Student: An isoleucine in a loop of the target sits among several binder side chains. The target is large ribosomal subunit protein uL30 from Thermotoga petrophila.

Its sequence is: MPKKLKIKLVKSPIGYSWDQKDTVKRLGLRKLNQIVVKDDLPQIRGMIRKVRHLVEVEEIEEGGSNA

The starting design, a 79-residue minibinder, is: HNRYAGLSTGEIYRVAEEEDPELMEEAREFMAESLREARASGSLAAVERVMREMANDIREALERKERRMLRAMREGPNQ

In silico complex, binder last:
Amino acid sequence: MPKKLKIKLVKSPIGYSWDQKDTVKRLGLRKLNQIVVKDDLPQIRGMIRKVRHLVEVEEIEEGGSNA
Amino acid sequence: HNRYAGLSTGEIYRVAEEEDPELMEEAREFMAESLREARASGSLAAVERVMREMANDIREALERKERRMLRAMREGPNQ
């Protein structure tokens, strides 16, 4: 199973660039302290990098014994 | 010399509406769900907390904008 990324919005996107606000929205983060889980894909990592100052990221791994 | 740091919640809203109405609208939109939840709780204190949190976010955004403007002005020939 591919790794997952646990992404938490820890800082308000208010007042940041439109591109950063749009990226937060596209990640599915709609309110402060919301957590989403996404597949670990290059596209997702690129979005996280753009808003790295607004989010906390934890790599989580689904157990290999079940895959 | 941060002109926003000493402002109250109400003063921040007034300044933001006058100086950057788009920022104020962004804040309202982002906080709409939190405010709706606080109102549904029936707690005036919860609503007031959300309003203070929103004002704080606005203050920080105004401060960042001001610092960026001042930095851009100072990046002249002898920085």

How do they meet?

Tutor: The structures and binding effects here are a model's predictions, plausible guesses rather than measurements. That isoleucine is target I14, which lies against L23, A27 and F30 in the binder's second helix. F30 also touches target L9, S12, P13 and K31. Binder E26 hydrogen-bonds to the target's G15 backbone and forms a salt bridge with its K21, while binder E33 and E37 pair with target K31. From the third helix, D57 meets target S12, and R64 hydrogen-bonds to target Y16 and the I14 backbone.

Student: What does D57E do, given that the aspartate rests against target S12?

Tutor: It is predicted to stabilize the complex greatly, and this variant becomes the working design. E57 hydrogen-bonds to both the side chain and backbone of target S12 and touches target L32. Binder F30 also reaches target R30, and binder R64 is no longer near the like charge of target K11. The extra methylene probably lets the carboxylate reach its partners comfortably.

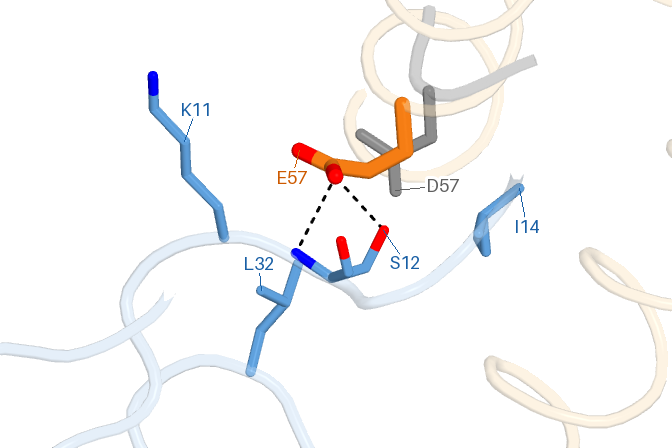
D57E is shown with the old side chain in gray, the new one in orange, and target K11, S12, I14 and L32 in blue. Only one of the repeated predictions is pictured each time, with dashes for its possible hydrogen bonds; the text follows the consensus of the predictions, so the two can differ.

Student: What about E26D, E37D and A61Q together? E26 contacts target G15 and K21, E37 pairs with target K31, and A61, in the third helix, touches target I14.

Tutor: The variant performs about the same in silico, so it is not kept. Both aspartates retain their salt bridges. Q61 adds contact with target G15 and a hydrogen bond to target Y16, but binder R64 loses its hydrogen bonds. Gains and losses may cancel.

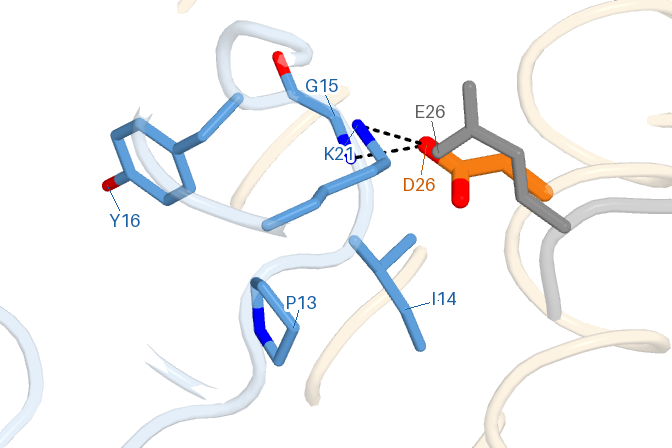
E26D is shown beside target P13, I14, G15, Y16 and K21.

Student: Binder M31, in the second helix, only grazes target L32. How does M31F fare?

Tutor: It outperforms the working design in silico and is carried forward. F31 settles against target I14, and the rigid ring probably gives that branched side chain a better hydrophobic surface to rest on.

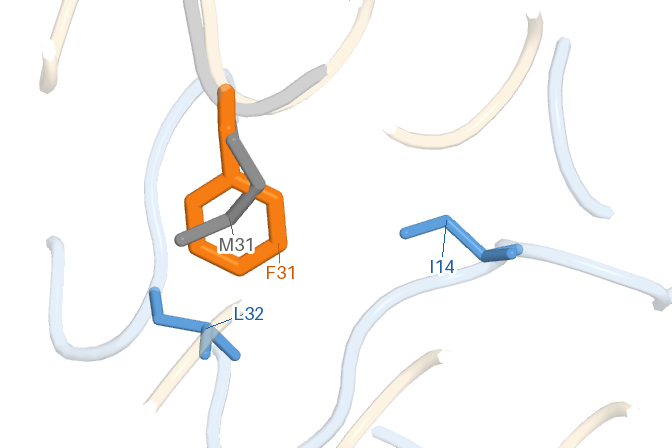
M31F appears with target I14 and L32.

Student: And L35F, a turn further along, where the leucine has no lasting contact with the target?

Tutor: Predicted stability is essentially unchanged, and the leucine stays. F35 does not engage the target either. Elsewhere, binder E53 meets target L32 and binder R64 loses its hydrogen bonds, with no evident net effect.

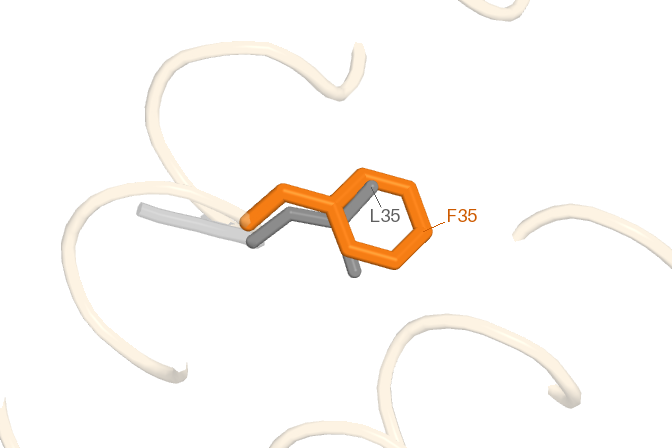
L35F is shown with no target residue near enough to draw.

Student: E57 hydrogen-bonds to target S12 and touches target L32. What happens with E57D now that binder F31 is present?

Tutor: The reversal is predicted to destabilize the complex, so E57 remains. D57 still bonds to target S12 but trades target L32 for I14, while binder F31 and A61 lose their contact with I14. The shorter acid may make those bonds only at a cost to nearby packing.

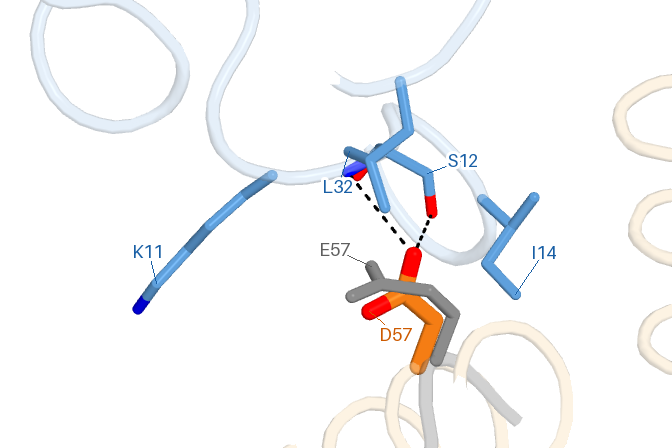
E57D is drawn among target K11, S12, I14 and L32.

Student: Suppose E29S, F31Y and E57S come together. E29 has no stable target partner, F31 touches target I14, and E57 contacts target S12 and L32.

Tutor: That variant underperforms in silico and is dropped. Y31 still touches target I14, and S29 remains uninvolved, but S57 only brushes target S12 and I14. The lost hydrogen bonds are a likely cause, though the other changes may contribute.

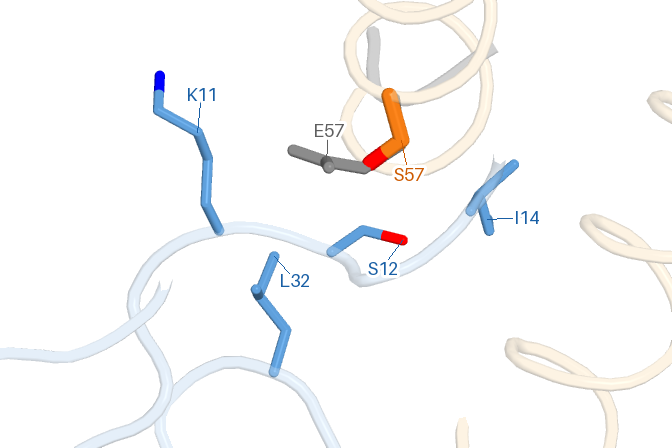
E57S is shown near target K11, S12, I14 and L32.

Student: How about S34D, K65R and G76A? S34 lightly touches target K31, while K65 in the third helix and G76 in a loop make no persistent contact.

Tutor: They leave the prediction about level, and none is adopted. D34 forms a salt bridge with target K31, while R65 and A76 stay out of the interface. That lysine already has acidic partners, so another may add little.

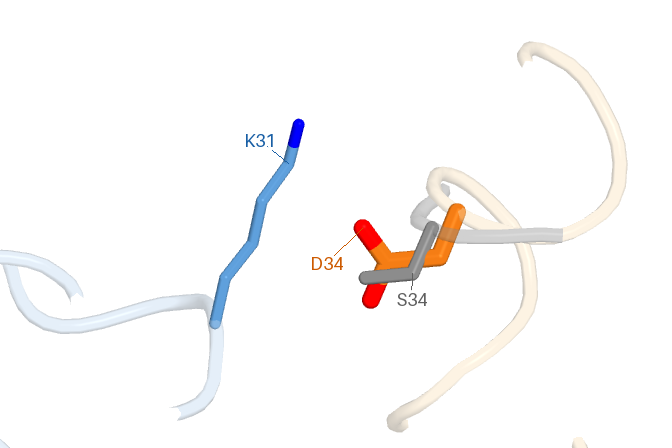
S34D appears beside target K31.

Student: E53, in the third helix, just brushes target N33. What does E53V do?

Tutor: It makes no appreciable difference in silico, so E53 stays. V53 grazes target L32, which gains contact with binder F30 and loses it with binder E57. The position seems too peripheral for valine to bury much surface.

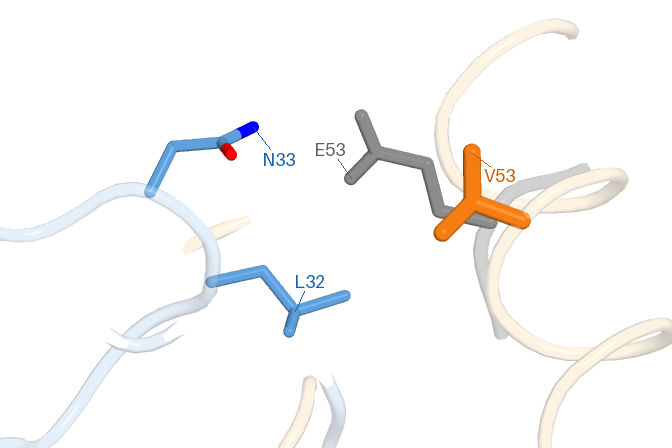
E53V is drawn with target L32 and N33.

Student: R64 lies against target Y16, bonding to it and to the I14 backbone. What comes of R64K?

Tutor: The variant roughly ties with the working design in silico, and arginine is retained. K64 still lies against target Y16 and bonds to the target's G15 backbone instead. One long, positive side chain can apparently substitute for the other here.

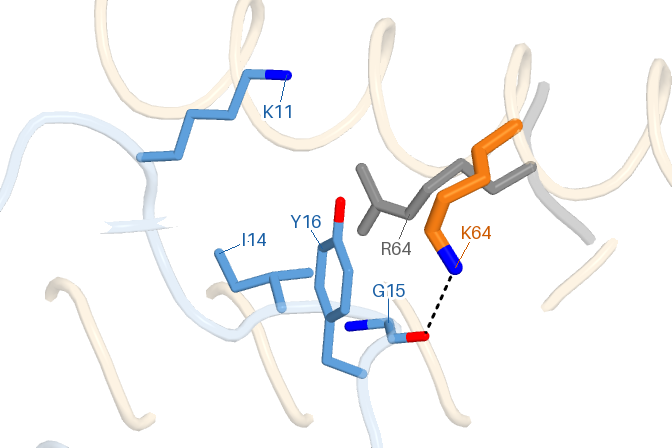
R64K is shown with target K11, I14, G15 and Y16.

Student: Binder E33 now forms salt bridges with target R30 and K31. What about E33Y?

Tutor: The predicted effect is neutral, and the change is not kept. Y33 rests against both residues and hydrogen-bonds to target R30. Ring contact with their long side chains may make up for the lost charge pairing.

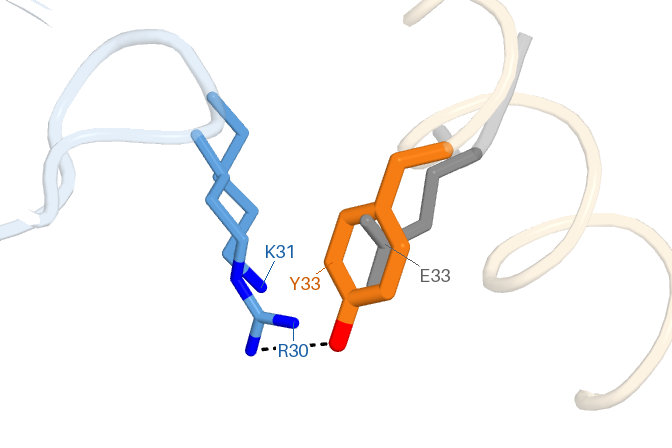
E33Y appears next to target R30 and K31.

Student: What if F31Y, at the ring touching target I14, comes with A40E and P77A, where neither old residue engages the target?

Tutor: Together they are predicted to destabilize the complex and are discarded. Y31 keeps its contact, and E40 and A77 gain none. However, binder F30 loses target L9, and binder A61 loses target I14. Both variants containing Y31 underperform, hinting that a hydroxyl suits this hydrophobic spot poorly, but neither isolates it.

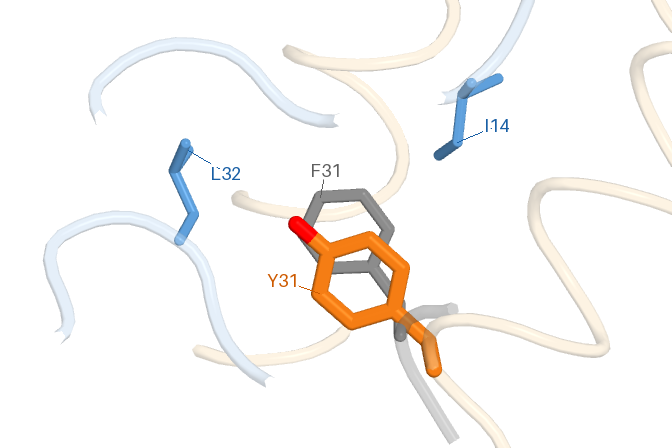
F31Y is drawn beside target I14 and L32.

Student: Take Y13F in the first helix, with L35F and A40E in the second. None of the old residues holds a contact with the target.

Tutor: This variant slightly outperforms in silico and becomes the working design, with all three changes. The new residues make no lasting target contact either, so the contacts do not explain the gain, and no single change can take credit.

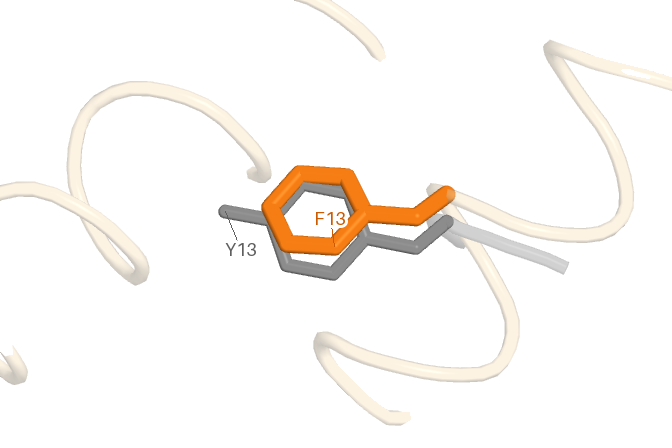
Y13F is shown without target residues, as none is close enough.

Student: In this design, binder E33 pairs with target R30 and leans on target K31. How does E33W do?

Tutor: It underperforms in silico, so glutamate stays. W33 touches target K31 but offers nothing to target R30. Unlike tyrosine, the bulkier ring seems to give up the salt bridge without replacing it.

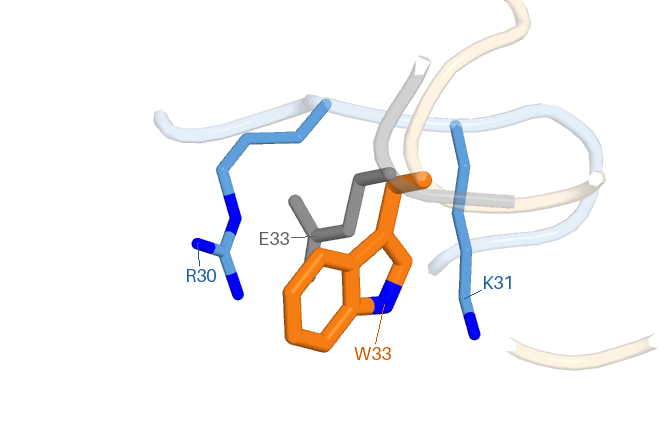
E33W appears with target R30 and K31.

Student: And S34Q, where the serine skims target K31?

Tutor: The change is predicted to destabilize the complex and is left behind. Q34 makes fuller contact with target K31, but binder R64 now sits near the positive target K11. Glutamine may add bulk without the compensating charge that aspartate offers, though that is uncertain.

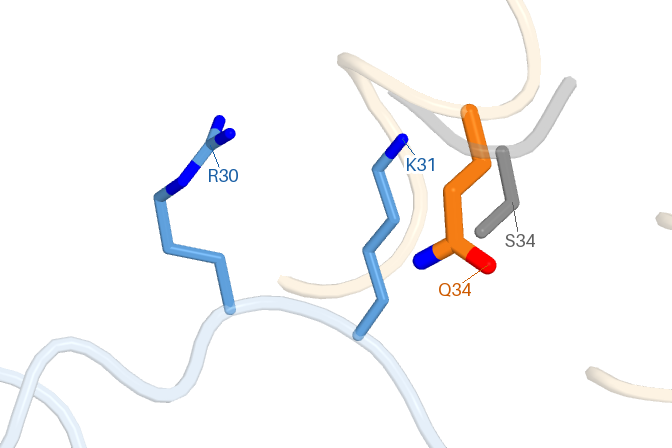
S34Q is shown near target R30 and K31.

Student: What does E26D do alone? The glutamate bonds to the target's G15 backbone and pairs with its K21.

Tutor: It underperforms by a wide margin in silico, and E26 is retained. D26 keeps the same contacts, so these do not explain the drop. Elsewhere, binder E33 loses its salt bridge to target R30, and binder R64 approaches target K11. A shorter reach might shift the binder, but the earlier, neutral variant containing E26D suggests that the cost depends on the surrounding sequence.

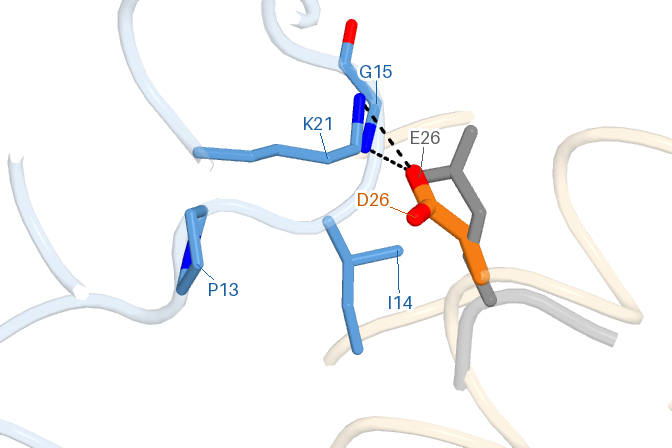
E26D is drawn with target P13, I14, G15 and K21.

Student: E60, in the third helix, makes only glancing contact with target K11. What about E60Y?

Tutor: It is predicted to destabilize the complex slightly and is not adopted. Y60 finds no steady partner, and binder E33 loses its salt bridge to target R30. Removing a negative charge near target K11 may cost a weak attraction.

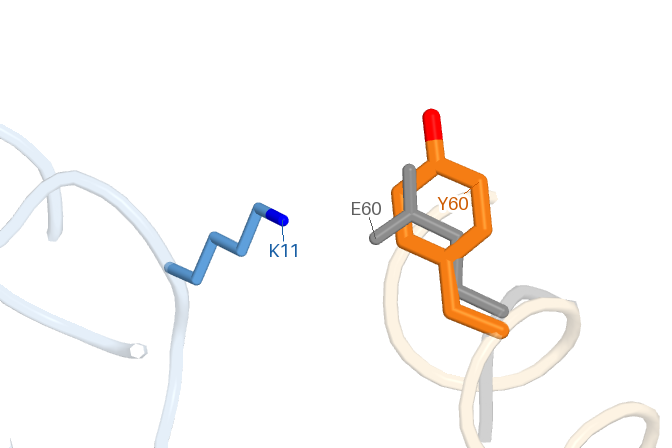
E60Y appears beside target K11.

Student: How do S34A, F35L and R64K fare together? S34 grazes target K31, F35 has no regular contact, and R64 bonds to target I14 and Y16.

Tutor: The combination underperforms in silico, leaving the working design as it is. A34 and L35 do not engage the target, and K64 again bonds to the target's G15 backbone. R64K and the opposite change, L35F, are each neutral alone in the earlier design, so small losses may be adding up, with no clear culprit.

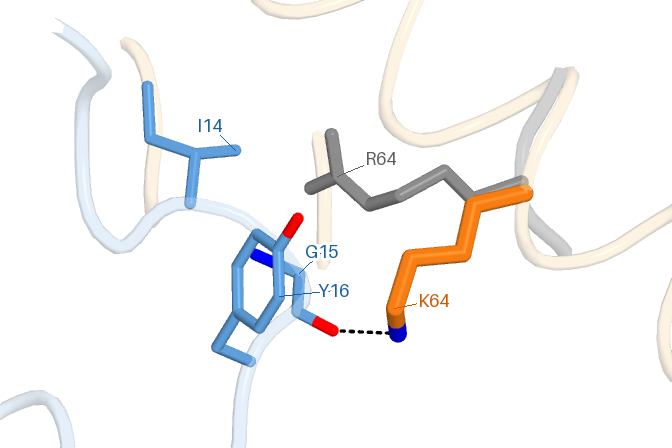
R64K is shown beside target I14, G15 and Y16.

Student: What does E33Y do in the present working design, where the glutamate pairs with target R30 and touches target K31?

Tutor: The two come out about even in silico, and E33 stays. Y33 lies against both residues, this time without the hydrogen bond, and binder R36 sits near the like charge of target R30. Packing again seems to replace charge pairing without improving on it.

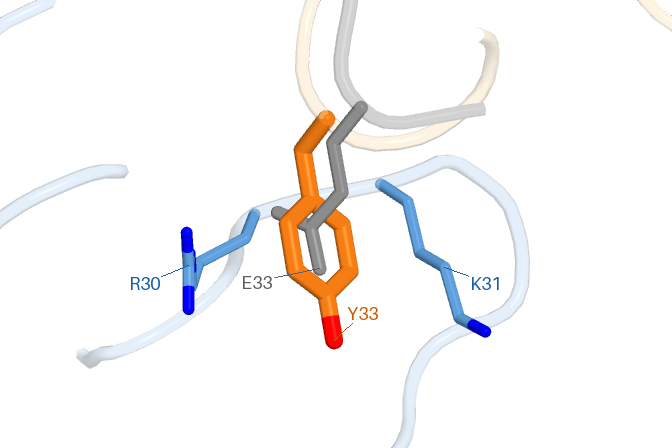
E33Y is drawn alongside target R30 and K31.

Student: And E57D in this design, where the glutamate still bonds to target S12 and touches target L32?

Tutor: It is predicted to destabilize the complex severely, so E57 is kept. D57 bonds to the side chain of target S12 but loses its backbone, and touches target I14 in place of L32. Binder F31 shifts from target I14 to S12, and binder F30 loses target L9. Once more, the short acid appears to disturb the surrounding packing.

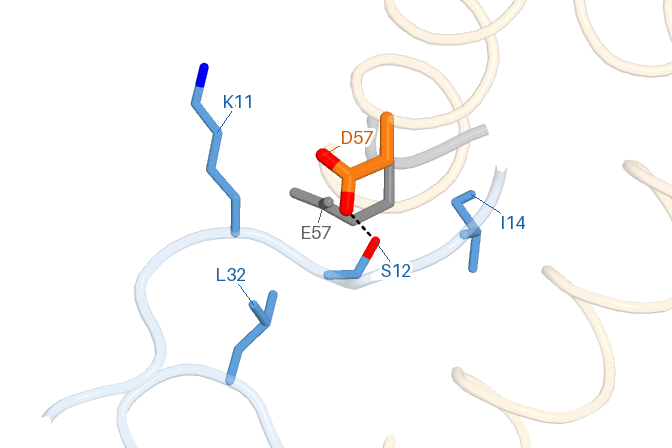
E57D appears among target K11, S12, I14 and L32.

Student: Which design comes out best overall?

Tutor: The one carrying Y13F, M31F, L35F, A40E and D57E. It far outperforms the starting design in silico, and its interface is predicted with confidence.

Its sequence is: HNRYAGLSTGEIFRVAEEEDPELMEEAREFFAESFREARESGSLAAVERVMREMANEIREALERKERRMLRAMREGPNQ

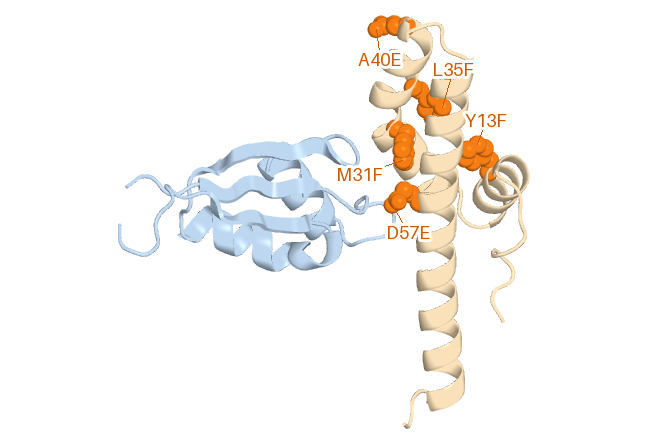
The whole final complex is shown with the target in pale blue, the binder in pale orange, and side chains that differ from the start as orange spheres.

Student: So what does this target want from a binder?

Tutor: The predictions favor a hydrophobic cradle for target I14, built from binder L23, F30, F31 and A61, with F30 also spreading over neighboring target residues. At binder position 31, phenylalanine does better than methionine. The clearest preference is glutamate at binder position 57, long enough to bond to both the backbone and side chain of target S12 while touching target L32.

Around that core, they favor acids facing the target's positive residues: binder E26 for target K21, binder E33 for target R30, and binder E37 for target K31. Tyrosine is tolerated at binder position 33. Binder position 64 suits a long, positive side chain against target Y16, with lysine matching arginine as a lone change.

The predictions argue against shortening binder E57, or E26 on its own, and against binder W33, Q34 and, mildly, Y60. Binder Y31 is suspect, though never seen alone. An extra contact at the edge of the site does not by itself bring a predicted gain.